# Shaping a minibinder for an archaeal chemotaxis protein

The target is a methyl-accepting chemotaxis protein from a Euryarchaeota archaeon, possibly just one domain of it.

Target sequence: MSSEQGAKVEPDQHLLTEEEREKILDRTHSLFVWAGHFVPEKEILDGIEVDLRNLVYILRTKKGITEEDREMAHALIRKLGERKRELEARLAHDQITLKLANDLFDEIGGIVKAINALHDVEFSDQLEVDKQAIMNRVKDERRWLHYLEKIKMATKL

Starting minibinder: SESLKEEYARAYVRFMVLAEGAKAGDEEAKREIKALPKSEVNKIKTFAALLGPALDKEDLKLLQ

Backbone model:
Amino acid sequence: MSSEQGAKVEPDQHLLTEEEREKILDRTHSLFVWAGHFVPEKEILDGIEVDLRNLVYILRTKKGITEEDREMAHALIRKLGERKRELEARLAHDQITLKLANDLFDEIGGIVKAINALHDVEFSDQLEVDKQAIMNRVKDERRWLHYLEKIKMATKL
Amino acid sequence: SESLKEEYARAYVRFMVLAEGAKAGDEEAKREIKALPKSEVNKIKTFAALLGPALDKEDLKLLQ
């Protein structure tokens, strides 16, 4: 065991202790893991480097999201989840340095940020699906227009 | 009005046709692949990563 007053160990030469591993893994599950992170510019998805930030930006800002755009967003969320689990497994089980563990943590945080951003796209699509479900239940056009007005008022705040 | 899926799928399919030719020795196909803009290469990679089929190592090498 290193002494409490011994030489400081640089993170890139310090092997991750089990206590440090547990603390970092706990942080990946905390409510604040995504605070201070940004969607990564690039990410490896299924072995291929993808321009993640640009794709998330396009999906979040596209007007008139189609069902096929939602399919693409869902596929992206799924692949990001797979990547996140790969990194978490490395963090949980691999003999790595503290520096690499922190780098993995930061990458996981960036992925969580991306998933959360894409969840907002799904929420907008869910609202449109809810409008369609209401429309299918309305027996005449005037009731449908009334429900649309209520939805618009509820979402303007 | 065109979905991103449709846009990206067209880029992917065009590449797969060119890649088949390039692997068979078609030098014009190789030149066309090298001439792809970065934005087109990104669409091809994105489609492969998200919706598949996956690009093998030869395909990825052609896109460098």
């Amino acid at each position: 065991m290193s002494s409490e007053q011994g030489a400081k160990v640089e993170p890139d030469q310090h092997l991750l202790t089990e206590e440090e591993r547990e603390k970092i893994l706990d942080r990946t599950h905390s409510l604040f893991v995504w605070a201070g992170h940004f969607v990564p510019e690039k990410e490896i998805l299924d072995g291929i480097e993808v321009d993640l930030r640009n794709l998330v930006y396009i999906l979040r800002t596209k007007k008139g999201i189609t069902e096929e755009d939602r399919e693409m967003a869902h596929a992206l969320i799924r692949k990001l989840g797979e990547r996140k689990r790969e990194l978490e497994a490395r963090l949980a089980h691999d003999q790595i340095t503290l520096k690499l563990a922190n780098d993995l943590f930061d990458e996981i945080g960036g992925i969580v940020k991306a998933i959360n951003a894409l969840h907002d796209v799904e929420f907008s699509d869910q609202l449109e699906v809810d409008k369609q479900a209401i429309m299918n239940r309305v027996k005449d056009e005037r009731r449908w227009l009334h429900y649309l007005e209520k939805i618009k008022m509820a979402t303007k705040l | 009005s065109e979905s991103l899926k449709e846009e990206y799928a067209r880029a992917y399919v065009r590449f797969m046709v060119l890649a088949e030719g390039a692997k068979a020795g078609d030098e014009e196909a190789k030149r066309e692949i090298k001439a792809l803009p970065k934005s087109e290469v990104n669409k091809i990679k994105t489609f492969a990563a998200l919706l598949g089929p996956a690009l093998d190592k030869e395909d990825l090498k052609l896109l460098q």

Every structure and every change in binding described here comes from computation, with none measured in an experiment.

## The binder's N-terminus and Leu50

Q: Binder Leu4, in helix 1, packs against target Ile58, Leu59 and Lys62, and makes a backbone hydrogen bond to Asp69. What does p.Leu4Lys do?

A: Predicted affinity decreases, and the mutant has no reliable pose. A charged side chain is probably a poor partner for two hydrophobic residues and another lysine. The starting design remains the parent.

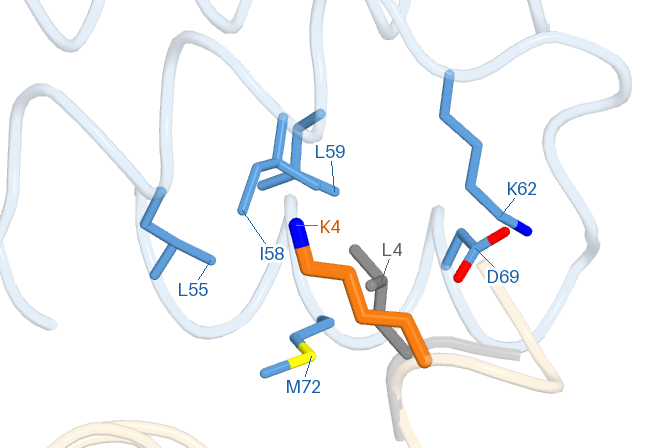
p.Leu4Lys on the parent's pose near target Ile58, Leu59 and Lys62, with the old side chain gray, the new one orange and target residues blue. Only one of the repeated predictions is pictured each time, with dashes for its possible hydrogen bonds; only those that persist from model to model count as bonds in the text.

Q: Ser1, at the binder's tip, has no lasting contact with the target. What follows from p.Ser1Asp?

A: Predicted affinity is essentially unchanged, and the parent stays. The pose shifts, but aspartate finds no steady partner either, which may be why the charge matters so little.

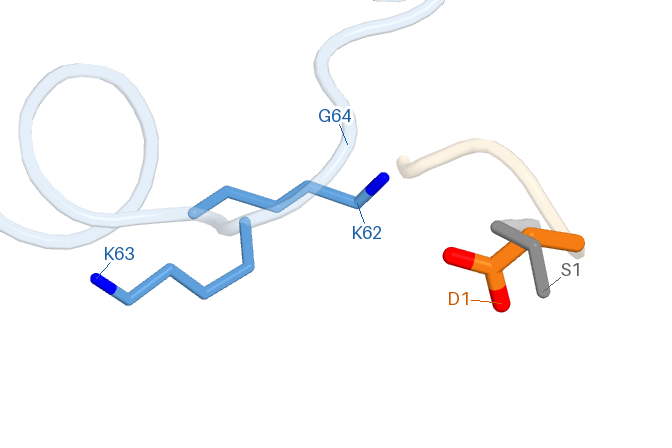
p.Ser1Asp, with the old binder overlaid on the new pose, near target Lys62, Lys63 and Gly64.

Q: Leu50, in binder helix 3, rests on target Met72, Ala75, Leu76 and Lys79. How does p.Leu50Asn fare?

A: It is predicted to weaken binding and is dropped. The mutant cannot be placed with confidence. A polar amide would give up water here for a largely nonpolar patch that offers little in return.

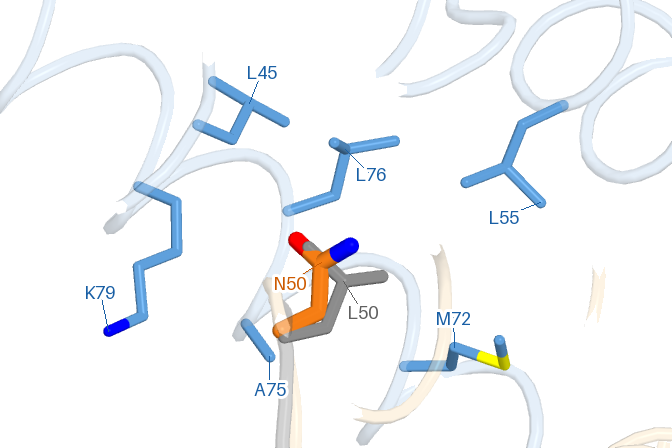
p.Leu50Asn on the parent's pose, with target Met72, Ala75, Leu76 and Lys79.

Q: Binder Leu4 lies against target Ile58, Leu59 and Lys62. What happens when p.Leu4Tyr puts a ring there?

A: The replacement is predicted to be damaging, so leucine stays. No dependable pose emerges. Taken with the lysine mutant, this suggests a site suited to a compact, nonpolar side chain.

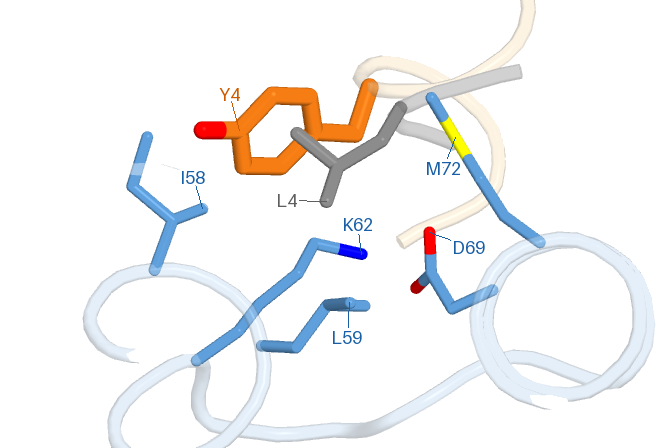
p.Leu4Tyr on the parent's pose, beside target Ile58, Leu59, Lys62 and Asp69.

Q: Lys5, early in binder helix 1, packs on target Glu68 and forms a salt bridge with Glu71. What is the effect of p.Lys5Pro?

A: Predicted affinity increases, and this mutant becomes the parent. The salt bridge goes, but Pro5 packs on target Glu68, Met72 and Tyr147. Binder Glu2 gains a backbone hydrogen bond to target Lys62, and Ser3 trades its hydrogen bond to target Glu68 for packing on Thr66. Binder Glu6 leaves the like charge of target Glu68 and meets Lys150. Proline is often comfortable in a helix's first turn, and may help seat this whole end.

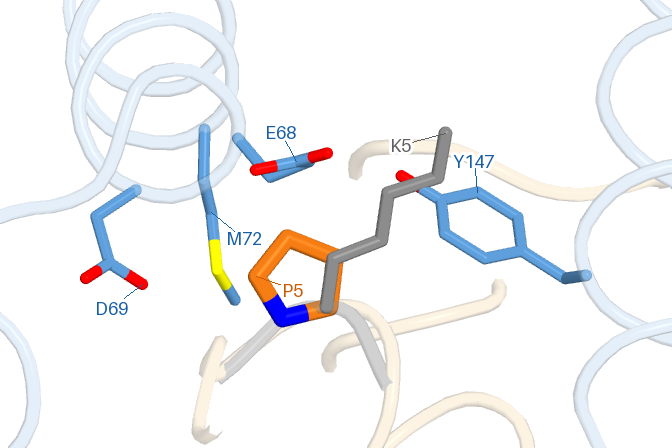
p.Lys5Pro, with the old binder overlaid on the new pose, among target Glu68, Asp69, Met72 and Tyr147.

## The target's Asp51 strand and helical face

Q: Asn42, in binder helix 3, packs on and hydrogen-bonds to Asp51 in a target strand. What comes of p.Asn42Lys?

A: Predicted affinity decreases sharply, and the mutant is set aside. Although lysine could in principle pair with aspartate, no convincing complex forms. The short amide's hydrogen bond may matter more than opposite charge.

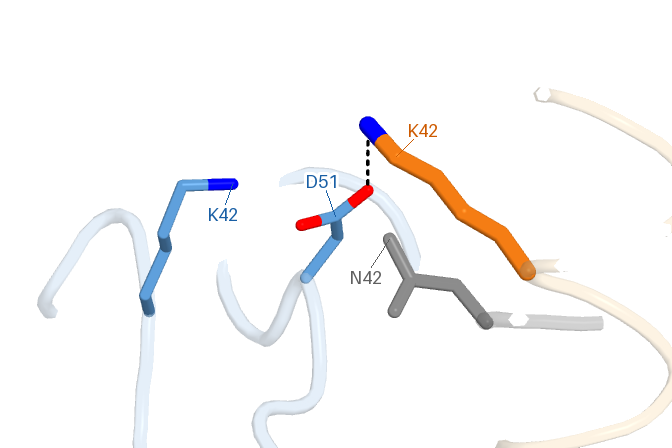
p.Asn42Lys in the binder, beside the target's Lys42 and Asp51.

Q: Binder Leu50 covers target Met72, Ala75, Leu76 and Lys79. How does the larger hydrophobic residue of p.Leu50Phe do?

A: It is predicted to be highly damaging and is not kept. The binder's placement becomes uncertain. Since asparagine also fares poorly, the site seems to need leucine's shape as well as its nonpolar character.

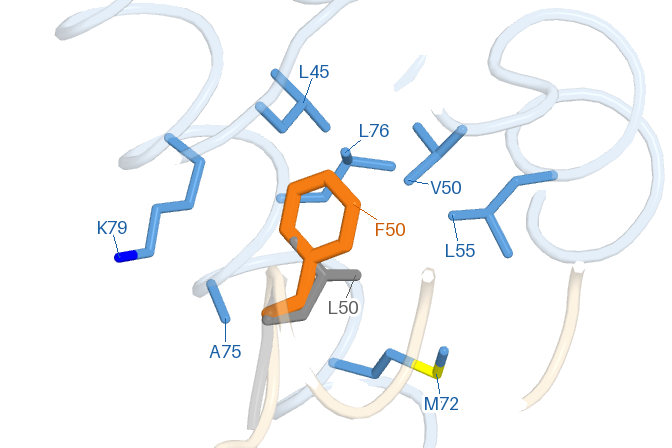
p.Leu50Phe on the parent's pose, with target residues including Leu55, Met72, Leu76 and Lys79.

Q: Arg10, in binder helix 1, leans on target Ile151. What does p.Arg10Tyr bring?

A: It is predicted to weaken binding greatly, so arginine stays. The mutant lacks a trustworthy pose. One packing contact hardly explains so large a loss, though arginine's charge or reach may contribute.

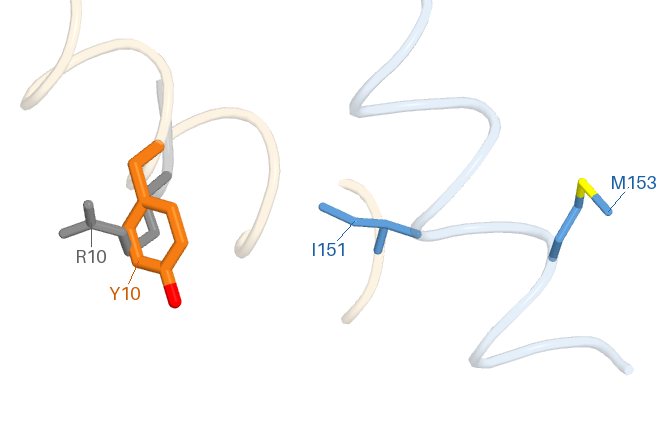
p.Arg10Tyr near target Ile151 and Met153.

Q: In the current parent, binder Leu4 touches target Ile58, Leu59, Lys62 and Asp69, with its backbone hydrogen bond intact. What about p.Leu4Ile?

A: This replacement is predicted to be advantageous, and joins Pro5 in a new parent. Ile4 keeps all those contacts and adds target Met72. Binder Pro5 moves from target Tyr147 to Trp144, and binder Tyr12 reaches target Leu148. In exchange, binder Glu6 loses its packing and salt bridge with target Lys150 and again lies near Glu68. Unlike lysine or tyrosine, isoleucine retains leucine's size and nonpolar character, and its different branching probably fills the site better.

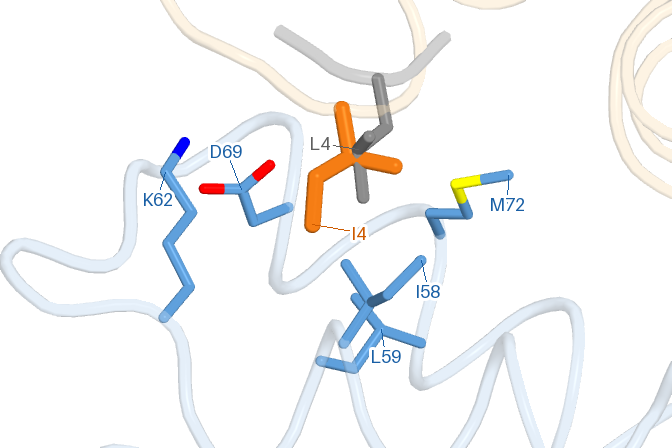
p.Leu4Ile among target Ile58, Leu59, Lys62, Asp69 and Met72.

## The end of binder helix 3

Q: Binder Leu51 touches both Met72 and Trp144 of the target. Where does p.Leu51Tyr lead?

A: Predicted affinity decreases, and the parent stands. Tyr51 holds on to Met72 but loses Trp144. Binder Leu50 also lets go of target Ala75, and binder Pro53 of target Leu148. The bulkier ring appears to disturb the packing on either side.

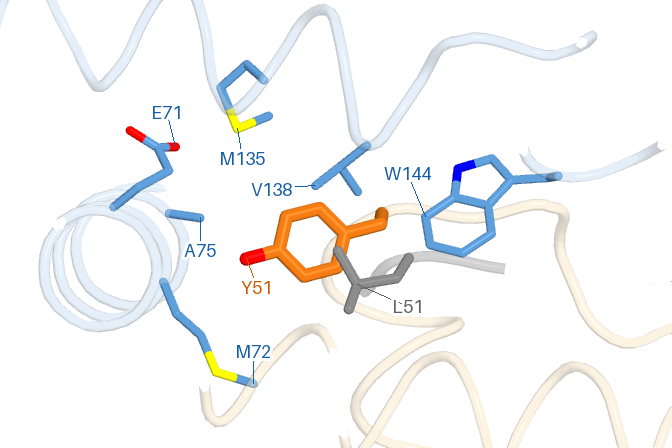
p.Leu51Tyr with target residues including Met72, Ala75 and Trp144.

Q: Pro53, in the binder loop after helix 3, sits against target Leu145 and Leu148. What results from p.Pro53Met?

A: The replacement is predicted to be severely damaging and is discarded. The pose shifts, and Met53 leaves both leucines and only grazes target Asp46. Binder Thr46 gains target Leu55, but binder Val13 loses target Lys152 and binder Leu50 loses target Ala75. Binder Glu6 moves away from target Glu68, evidently too little to compensate. Proline's rigidity probably holds this loop against the leucines.

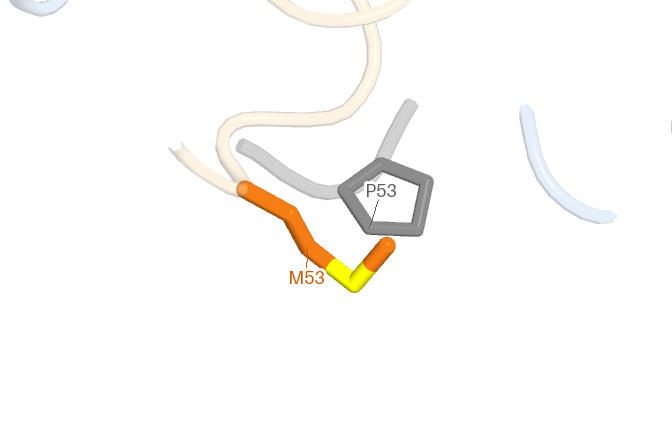
p.Pro53Met, with the old binder overlaid on the new pose and no target residue close enough to draw.

Q: Binder Leu50 still packs on target Met72, Ala75, Leu76 and Lys79. How does p.Leu50Phe behave now that the parent carries Ile4?

A: Once more, predicted affinity decreases steeply, and leucine is retained. Again there is no credible pose, so the change at position 4 does not seem to make room for a ring here.

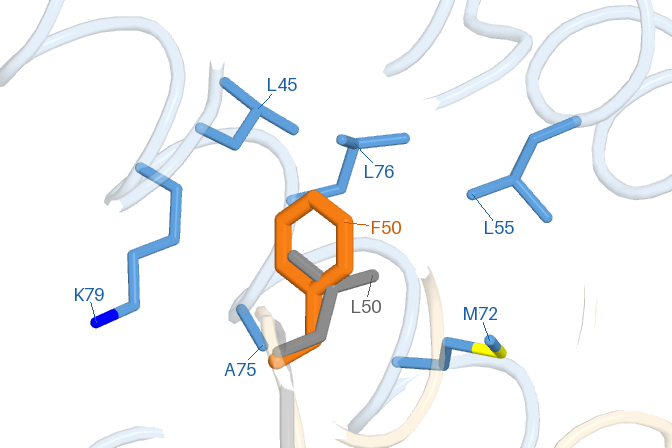
p.Leu50Phe on the Ile4 parent's pose, with target Met72, Ala75, Leu76 and Lys79.

## Mid-helix 1, Asn42 and helix 4 of the binder

Q: Ala9, in binder helix 1, packs against target Tyr147. What happens with p.Ala9Phe?

A: It is predicted to weaken binding substantially and is not carried forward. Phe9 still touches Tyr147, but binder Pro5, Glu6 and Tyr12 lose target Trp144, Tyr147 and Leu148, respectively. The ring likely props the helix away from the target.

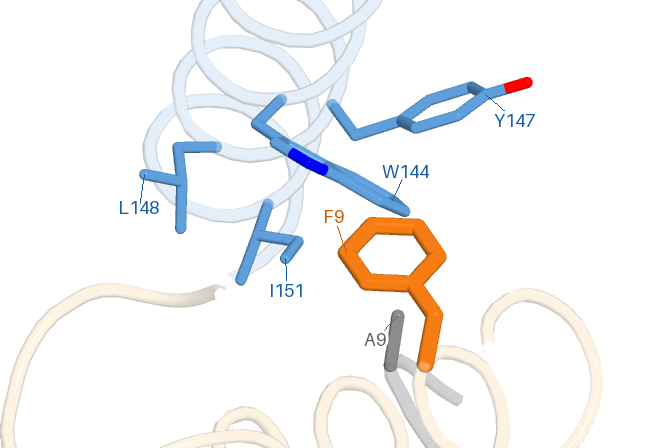
p.Ala9Phe facing target Trp144, Tyr147, Leu148 and Ile151.

Q: Binder Asn42 packs on target Asp51 and hydrogen-bonds to its backbone. What does p.Asn42Ile do?

A: Predicted affinity decreases markedly, so asparagine remains. Ile42 keeps the packing but cannot make the hydrogen bond. Binder Thr46 picks up target Val50 and binder Glu6 draws away from target Glu68, while binder Pro5 and Tyr12 lose target Trp144 and Leu148. Together with the lysine mutant, this points to a need for a short, well-placed hydrogen-bonding group.

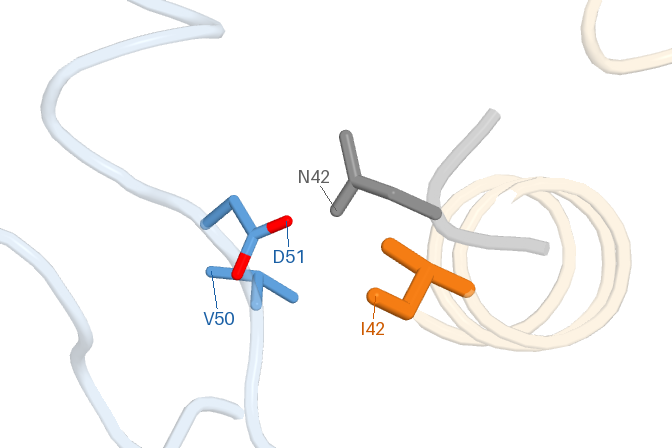
p.Asn42Ile next to target Val50 and Asp51.

Q: Binder Ala9 meets target Tyr147 with only a methyl group. How does the aliphatic chain of p.Ala9Leu compare?

A: The replacement is predicted to be very damaging, and the parent is unchanged. The mutant settles into no reliable pose. Both larger residues tried here fare badly, suggesting little room beyond alanine.

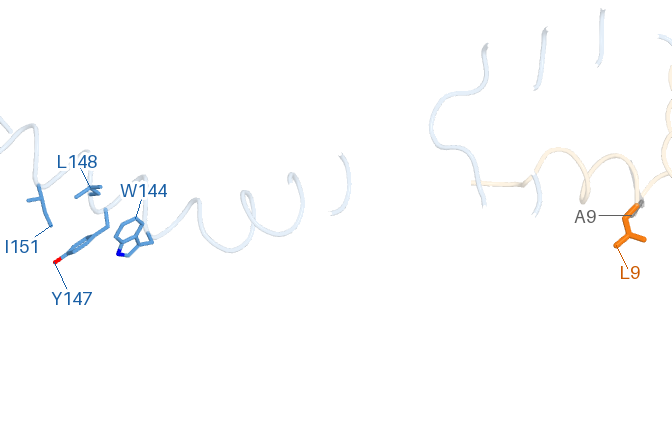
p.Ala9Leu on the binder, with target Trp144, Tyr147, Leu148 and Ile151.

Q: In this parent, binder Arg10 only brushes target Ile151. What follows from p.Arg10Asn?

A: Predicted affinity decreases heavily, and the mutant, which cannot be confidently placed, is dropped. The contacts do not account for this. Tyrosine and asparagine both remove a positive charge and favor helices less than arginine, and either effect could matter.

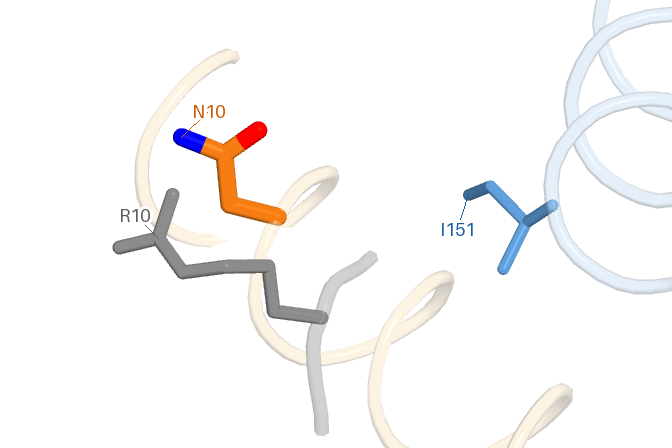
p.Arg10Asn beside target Ile151.

Q: Leu60, in binder helix 4, makes no steady contact with the target. What is the effect of p.Leu60Ala?

A: It is predicted to weaken binding greatly, so leucine stays. Ala60 has no steady target contact either, leaving the interface with no explanation to offer. Leucine may support the binder's own fold.

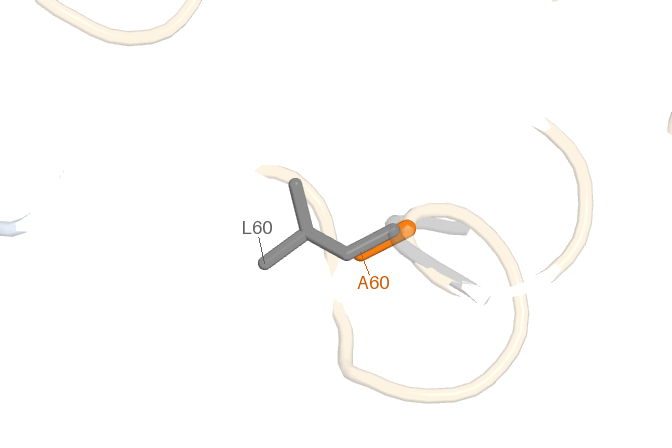
p.Leu60Ala, with no target residue near enough to be shown.

Q: Val13, in binder helix 1, packs on target Leu148, Ile151 and Lys152. How does p.Val13Glu fare?

A: It is predicted to strengthen binding greatly, and the mutant becomes the parent. Glu13 gives up Leu148 but keeps its packing on Ile151 and Lys152. Its negative charge may suit the nearby lysine, and glutamate favors helices more than valine does. No salt bridge is evident, however, and the contacts alone do not explain the size of the gain.

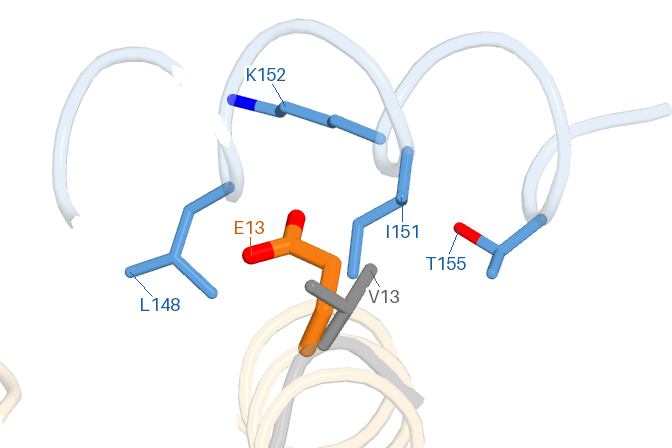
p.Val13Glu among target Leu148, Ile151, Lys152 and Thr155.

## What this target wants from a binder

The best design carries p.Leu4Ile, p.Lys5Pro and p.Val13Glu. Its predicted affinity is far above that of the starting design, and its interface is modelled with confidence.

Final minibinder: SESIPEEYARAYERFMVLAEGAKAGDEEAKREIKALPKSEVNKIKTFAALLGPALDKEDLKLLQ

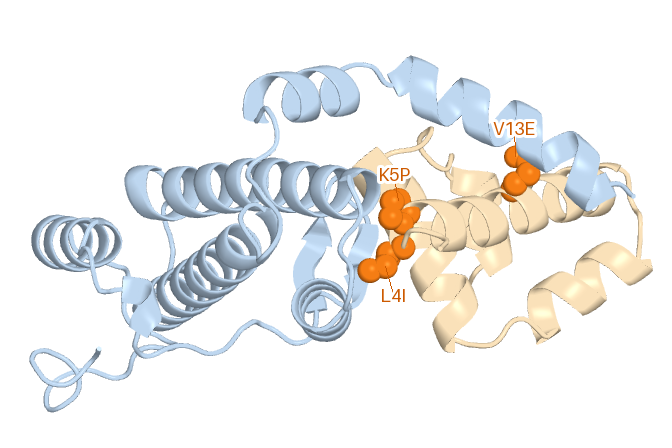
The whole final complex, with the target pale blue, the binder pale orange and the side chains that differ from the start as orange spheres.

The predictions favor closely fitted nonpolar side chains around target Met72, which binder Ile4, Pro5, Tyr8, Leu50 and Leu51 all touch. Position 4 does best with isoleucine, position 5 prefers proline to lysine, and positions 50 and 51 prefer leucine to the alternatives tried.

Along the target helix running from Trp144 to Lys152, they favor a small alanine at binder position 9, a rigid proline at 53 and glutamate at 13, beside the target's lysine. Binder Tyr12 and Phe47 also pack on this helix, though, like Tyr8, neither is varied here. At the target's Asp51 strand, the preference is for binder Asn42 and its hydrogen bond to the backbone.

The predictions argue against aromatic rings at binder positions 4, 9, 50 and 51, extra bulk at 9, and charged or polar groups at 4 and 50. They also favor keeping binder Arg10 and Leu60, which touch the target little or not at all, yet are predicted to be costly to replace.